# Designing a helical minibinder against a UPF0102 protein

The target is UPF0102 protein SAMN02745129_3518 from Pseudomonadota, possibly a single domain of it.

Target sequence: MTRARGDWAEQRACDFLQAQGLTPLARNVHCRFGEVDLVMQASNQLVFVEVKYRRSGGFGGASAAVTPAKQQKLRLAAQWYLQQHGWEDRPCRFDVVAMTGEHIDWIENAF

Starting binder, 65 residues: SDEQYENWRLMRKYYKALIKLIEEIIESSEGESEEEVDERAQKVIAAEDEEYQEAKARLRRRRRQ

The predicted pose of the binder on its target:
């Protein structure tokens, strides 16, 4: 996946979530063993978002399923992010934004 | 919900400990290649996540009974 394609999908997901009332805090957060595409805020809750994109649907389109290995990376990045900002007591959740073509499927509390 | 809050607190417990273990691995890595450090870290990540998943499953069973 090229940077331009990934950036476009992440921007579209961020715009969608903003329209739903969430506030963006960060994008493309990395630590050595973890990563998360978007960090958003819903009231007091931090929302860590995995963005998935497929050009077209069919069998195996942009599935909400996130592999155990990817879940581990997201959880690590989330905990690391909380520690970096001194927000360890803030509630958090993990969402998936799955985009297939023009369709957006937002799965709250995906894992 | 109470279930979501309990799950978040459980995740925090295990992943806070995991980050500390990873930091110790990196700090004690003198003489190791990045590949060797990454391999040790990945084993610890997998093991700790397995413990978290088992603890989460146990908690879920208790809530259903």
């Amino acid at each position: 996946m090229t940077r331009a394609r990934g950036d476009w999908a992440e921007q579209r997901a961020c715009d969608f979530l903003q329209a739903q009332g969430l506030t963006p805090l960060a994008r493309n957060v990395h630590c050595r063993f973890g990563e998360v595409d978007l960090v958003m805020q819903a009231s007091n809750q931090l929302v860590f978002v995995e963005v998935k994109y497929r050009r077209s649907g069919g069998f195996g389109g942009a599935s909400a399923a996130v592999t155990p290995a990817k879940q581990q990376k997201l959880r690590l990045a989330a905990q690391w992010y909380l520690q970096q900002h001194g927000w360890e007591d803030r509630p958090c959740r993990f969402d998936v934004v799955a985009m297939t073509g023009e369709h957006i499927d937002w799965i709250e509390n995906a894992f | 919900s109470d279930e979501q809050y309990e799950n978040w607190r459980l995740m925090r417990k295990y992943y806070k400990a995991l980050i500390k273990l990873i930091e110790e691995i990196i700090e004690s890595s003198e003489g190791e290649s990045e590949e060797e450090v990454d391999e040790r870290a990945q084993k610890v990540i997998a093991a700790e996540d397995e413990e978290y998943q088992e603890a989460k499953a146990r908690l879920r069973r208790r809530r259903r009974q």

The target site combines a helical face (Gln72, Arg75, Leu76, Gln79, Trp80, Leu82, Gln83), strand residues Cys92 and Phe94, and loops carrying Arg32, Phe33, Glu88 to Pro91, and Asn109. Two binder helices lie against it. Every structure and binding verdict here comes from computation, not experiment. Each variant is made from and compared with the incumbent, the best design so far, and all mutations are in the binder.

## The first helix and its neighbors

Variant 1 combines Gln4Leu, Arg12Asn and Glu34Ile. Gln4 rests on target Asn109, Glu34 grazes target Arg32, and Arg12 binds the target's Glu88 backbone and Asp89 side chain. The modelled interface deteriorates. Asn12 hydrogen-bonds to target Gln79 instead, and binder Lys16 and Asp49 lose their salt bridges, so weakened polar anchoring may be responsible.

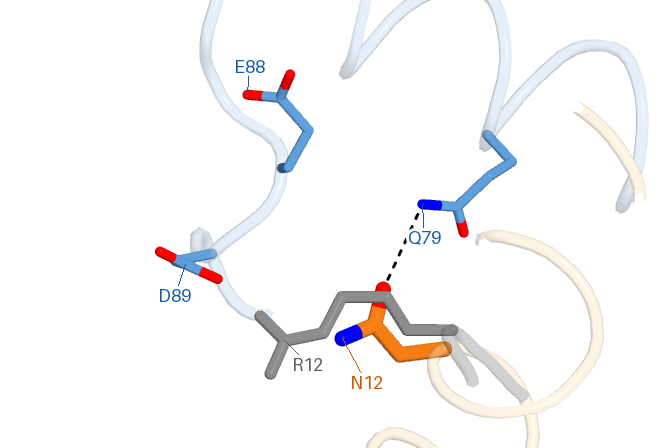
Arg12Asn beside target Gln79, Glu88 and Asp89, with the old side chain gray, the new one orange and the target's residues blue. Throughout, dashed lines are the polar contacts of just the one model drawn; the text counts only contacts that most of the models share.

Leu18Ser and Ile22Leu, in variant 2, alter residues that both contact target Leu76, with Ile22 also reaching Phe33. The pair is predicted to be neutral and is not kept. Leu22 preserves both contacts while Ser18 hardly reaches Leu76, suggesting that bulk at 18 is dispensable.

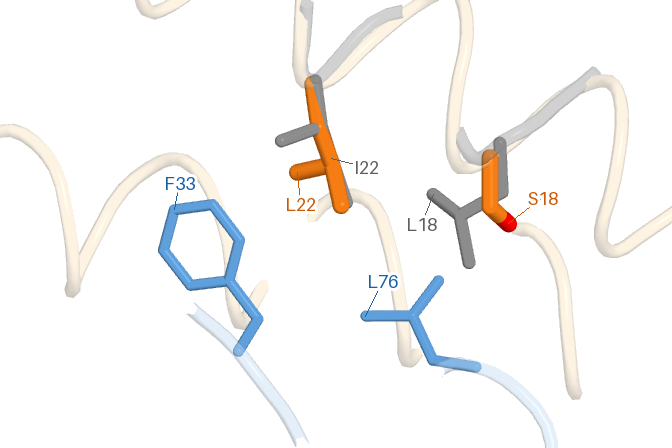
Ile22Leu and Leu18Ser with target Phe33 and Leu76.

Variant 3 carries Trp8Phe, Lys16Tyr and Asp49Gln. Trp8 covers target Asp89 to Cys92, Lys16 pairs with target Glu88, and Asp49 engages target Gln72 and Arg75. This is a much poorer predicted binder. Phe8 retains most of the packing, but uncharged Tyr16 and Gln49 cannot form the salt bridges, a likely cost.

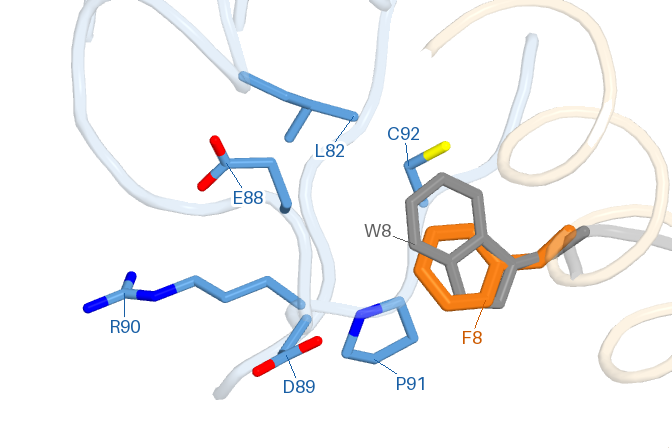
Trp8Phe with target Leu82 and Glu88 to Cys92.

## The second helix, from Phe33 to Arg75 of the target

Variant 4 introduces Glu34Gln and Asp38Ser. Glu34 only skims target Arg32, whereas Asp38 forms a salt bridge with it and touches Phe33. Predicted binding is essentially unchanged, and the incumbent stays. Neither new residue holds a steady contact, so this peripheral bridge seems to contribute little.

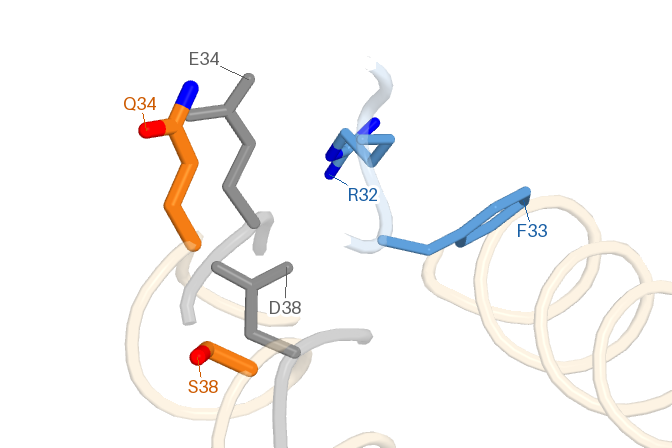
Asp38Ser and Glu34Gln near target Arg32 and Phe33.

In variant 5, Glu34Pro accompanies Asp49Tyr and Tyr52Asn, which replace two residues contacting target Arg75. The changes are predicted to be strongly deleterious. The binder cannot be placed reliably, so contacts offer no explanation. Losing both arginine partners, or distorting the helix with proline, could contribute.

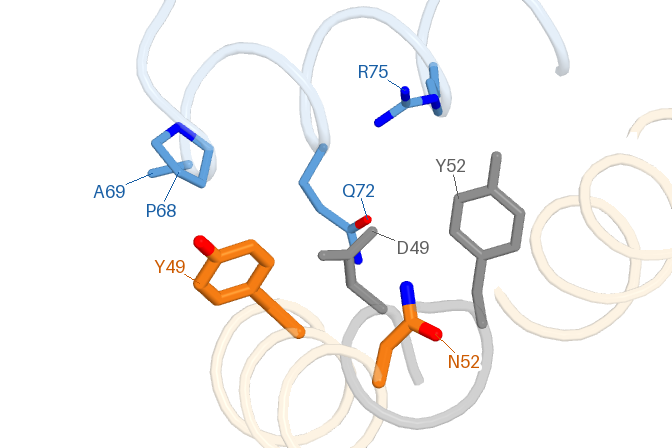
Asp49Tyr and Tyr52Asn with target Pro68, Ala69, Gln72 and Arg75.

Ala41Glu, Ile45Arg and Gln53Lys make up variant 6. Ala41 and Ile45 sit against target Phe33, Ile45 also meets Gln72 and Leu76, and Gln53 brushes Arg75. The modelled interface deteriorates sharply. Glu41 finds no stable partner, and Arg45 gains hydrogen bonds but gives up packing on Phe33 and Leu76. Charged groups probably suit this nonpolar patch poorly.

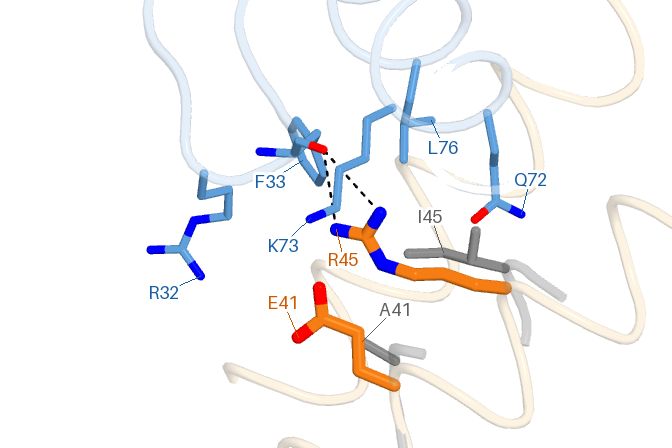
Ile45Arg and Ala41Glu with target Arg32, Phe33, Gln72, Lys73 and Leu76.

## Along the target's helix

Variant 7 pairs Met11Ile with Ile19Ala. Met11 lies against target Arg75 and Phe94, and Ile19 against Gln79 and Trp80. The pair is predicted to diminish binding. Ile11 keeps the same partners, but Ala19 falls short of Trp80, making lost hydrophobic coverage the likelier cause.

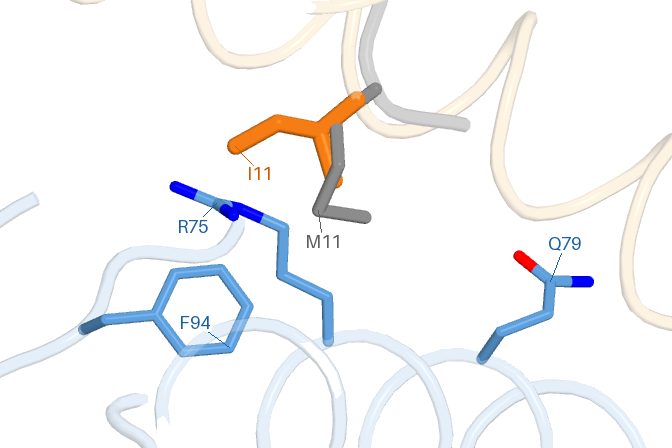
Met11Ile with target Arg75, Gln79 and Phe94.

Gln4Glu, Lys16Ser and Ile45Lys, in variant 8, change residues that meet the target's Asn109, Glu88 and Phe33 patch, respectively. A poorer predicted binder results. Glu4 scarcely touches Asn109, Ser16 has no salt bridge, and Lys45 leaves Phe33, as do binder Asp38 and Ala41. Any of these losses may matter.

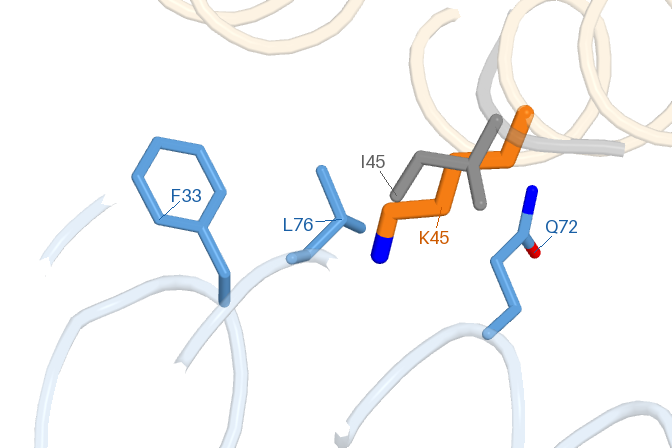
Ile45Lys with target Phe33, Gln72 and Leu76.

## The target's Glu88 loop

Variant 9 contains Arg12Met, Ala41Leu and Ile45Val. Arg12 grips the target's acidic loop, while Ala41 and Ile45 share target Phe33. Predicted binding falls steeply. Met12 packs on target Leu82 and Glu88 without hydrogen bonding, and binder Lys16 loses its bridge. Leu41 still meets Phe33, but Val45 reaches only Gln72, suggesting that hydrophobicity at 45 is insufficient without length.

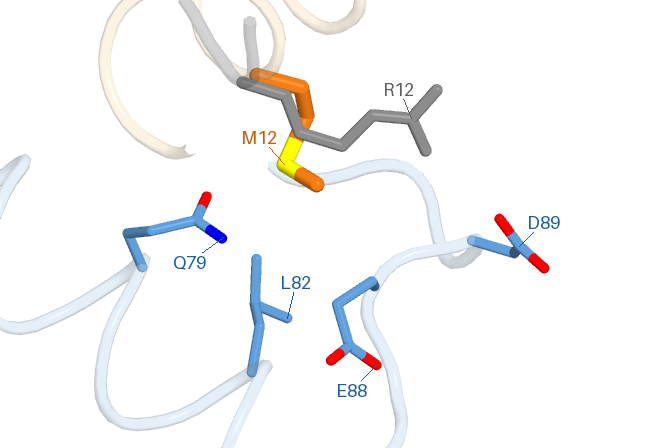
Arg12Met with target Gln79, Leu82, Glu88 and Asp89.

Variant 10 joins Arg12Gln, at the residue bonded to target Glu88 and Asp89, with Tyr52Leu, at the ring lying on target Arg75. The combination is predicted to be highly deleterious. Gln12 keeps the Glu88 backbone bond but not the Asp89 bridge, and Leu52 loses steady contact. Aromatic rings pack well against arginine's flat guanidinium group, which may explain the cost.

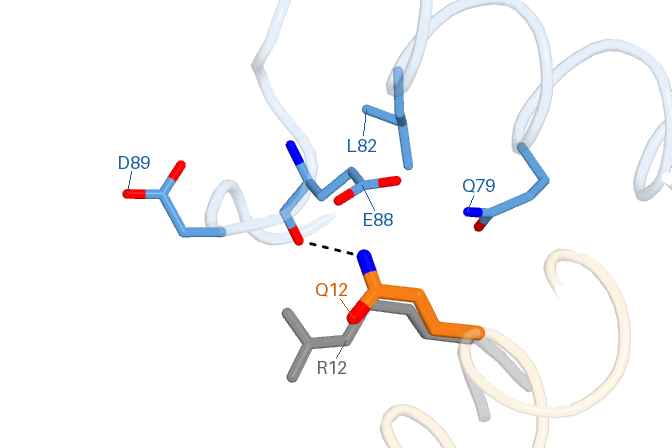
Arg12Gln with target Gln79, Leu82, Glu88 and Asp89.

Arg12Met and Asp49Thr, in variant 11, replace the salt-bridge partners of target Asp89 and Arg75. The modelled interface deteriorates markedly. Met12 merely rests on Glu88, Thr49 keeps only a hydrogen bond to Gln72, and binder Lys16 again loses its bridge. Polar anchoring appears weakened on both helices.

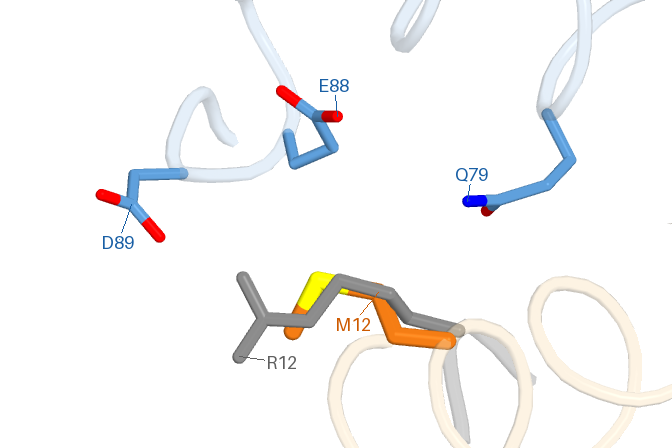
Arg12Met with target Gln79, Glu88 and Asp89.

Variant 12 combines Trp8Gln and Arg12Gln. Trp8 spreads over target Asp89 to Cys92, next to where Arg12 holds Glu88 and Asp89. The modelled interface improves, and this becomes the incumbent. Gln8 hydrogen-bonds to the target backbone at Arg90 and Cys92 while packing on Pro91 and Cys92. Gln12 keeps the Glu88 backbone bond and touches Gln79. Glutamine's amide can both donate and accept hydrogen bonds, which plausibly suits exposed backbone. Arg12Gln also appears in variant 10, so its effect cannot be separated from its companions'.

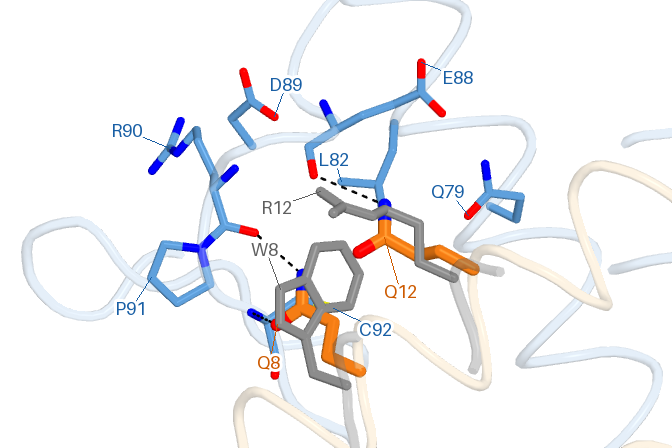
Trp8Gln and Arg12Gln with target Gln79, Leu82 and Glu88 to Cys92.

Variant 13 adds Gln4Ala, Gln12Phe and Lys16Ser. In the new incumbent, Gln4 hydrogen-bonds to target Asn109, while Gln12 and Lys16 hold Glu88. These mutations are predicted to diminish binding. All of those polar links disappear, and Phe12's packing on target Leu82, Glu88 and Cys92 apparently cannot compensate.

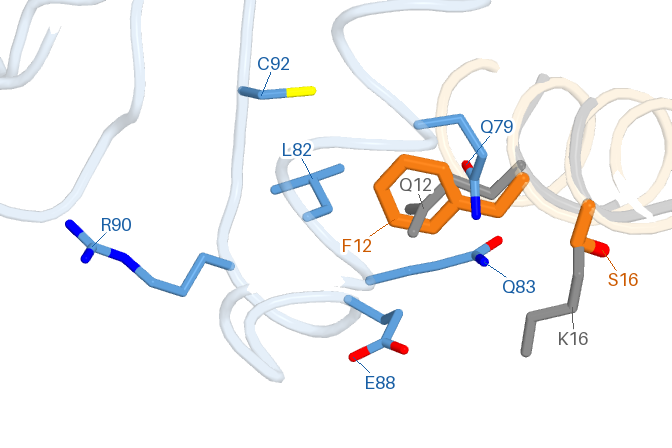
Gln12Phe and Lys16Ser with target Gln79, Leu82, Gln83, Glu88, Arg90 and Cys92.

## The face around target Arg75, Leu76 and Gln79

Variant 14 brings Leu18Ala, Ile19Leu and Tyr52Phe. Leu18 touches target Leu76, Ile19 spans Leu76, Gln79 and Trp80, and Tyr52 lies on Arg75. The set is predicted to boost binding, and all three mutations are carried forward. Leu19 and Phe52 keep their predecessors' partners, while Ala18 largely withdraws. Binder Gln12, Tyr15 and Lys16 gain packing on target Leu82, Gln72 and Gln79, respectively, although Asp49 loses its hydrogen bond to Gln72. The first helix may seat better, but no single mutation can be credited.

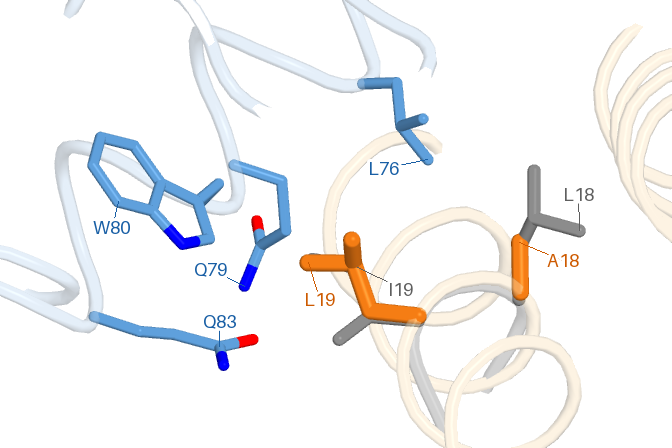
Ile19Leu and Leu18Ala with target Leu76, Gln79, Trp80 and Gln83.

Val37Leu and Gln53Glu, in variant 15, alter residues that only graze target Arg32 and Arg75, respectively. The predicted effect is neutral, so neither is retained. Leu37 remains marginal, and Glu53 forms a salt bridge with Arg75. A further acid may add little where binder Asp49 already supplies one.

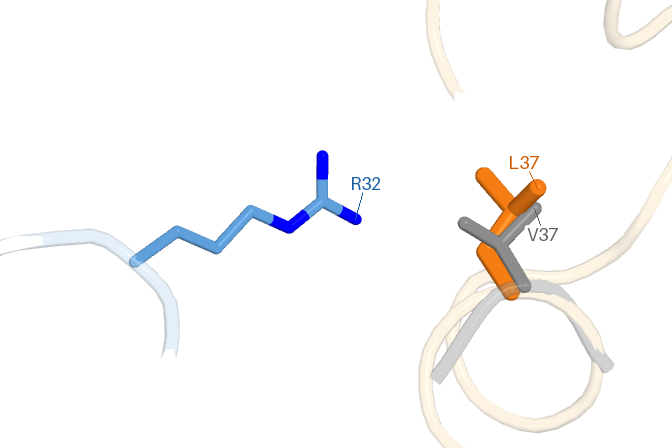
Val37Leu near target Arg32.

Variant 16 carries Gln12Trp, Ala18Met and Leu19Val. Gln12 bonds to the target's Glu88 backbone, Ala18 skims target Leu76, and Leu19 covers Leu76, Gln79 and Trp80. It is a far poorer predicted binder. Met18 reaches Leu76, but Trp12 loses the backbone bond, Val19 retains only Gln79, and binder Asp49 loses its bridge. Added bulk seemingly cannot replace these interactions.

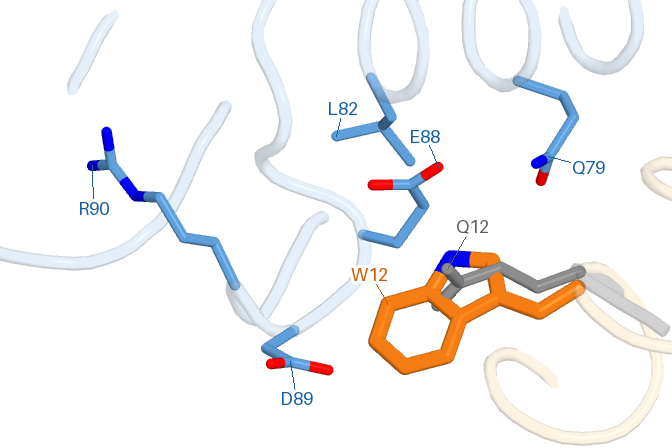
Gln12Trp with target Gln79, Leu82, Glu88, Asp89 and Arg90.

Variant 17 introduces Lys16Leu, Gln42Leu and Asp49Trp. Lys16 and Asp49 pair with target Glu88 and Arg75, while Gln42 brushes Phe33. The mutations are predicted to be severely deleterious. Leu16 packs on target Gln79 and Gln83, and Leu42 on Phe33, but Trp49 has no steady partner. Both salt bridges vanish and binder Gln8 shifts off the Arg90 and Cys92 backbone, probably outweighing the added packing.

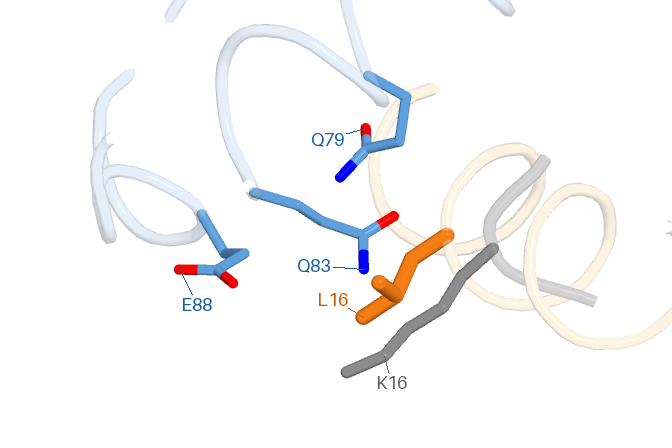
Lys16Leu with target Gln79, Gln83 and Glu88.

## What the target asks of a binder

The best design is variant 14, which carries Trp8Gln, Arg12Gln, Leu18Ala, Ile19Leu and Tyr52Phe. It is a far better predicted binder than the starting design, with a confidently modelled interface.

Final binder: SDEQYENQRLMQKYYKAALKLIEEIIESSEGESEEEVDERAQKVIAAEDEEFQEAKARLRRRRRQ

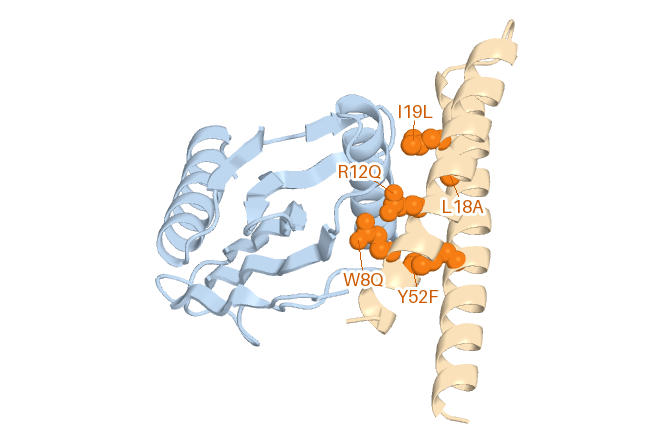
The final complex, with the target pale blue, the binder pale orange and side chains that differ from the start as orange spheres.

Because mutations come in groups, the lessons for individual positions are inferences. The predictions favor glutamines at binder positions 8 and 12 to hydrogen-bond with the target backbone between Glu88 and Cys92, with Gln4 reaching Asn109. They also favor lysine at 16 opposite target Glu88, and aspartate at 49 with an aromatic ring at 52 against target Arg75.

The nonpolar center appears to need leucine or isoleucine at binder positions 19 and 22, and isoleucine at 45, together covering target Phe33, Leu76 and Trp80. Binder Met11 and Tyr15 complete the packing, although Tyr15 is untested. Position 18 can be small, and 34, 37, 38 and 53 seem tolerant of modest changes.

The predictions argue against charge at 41 or 45, shorter side chains at 19 or 45, hydrophobic residues at 12, losing the ring at 52, and removing the charge at 16 or 49.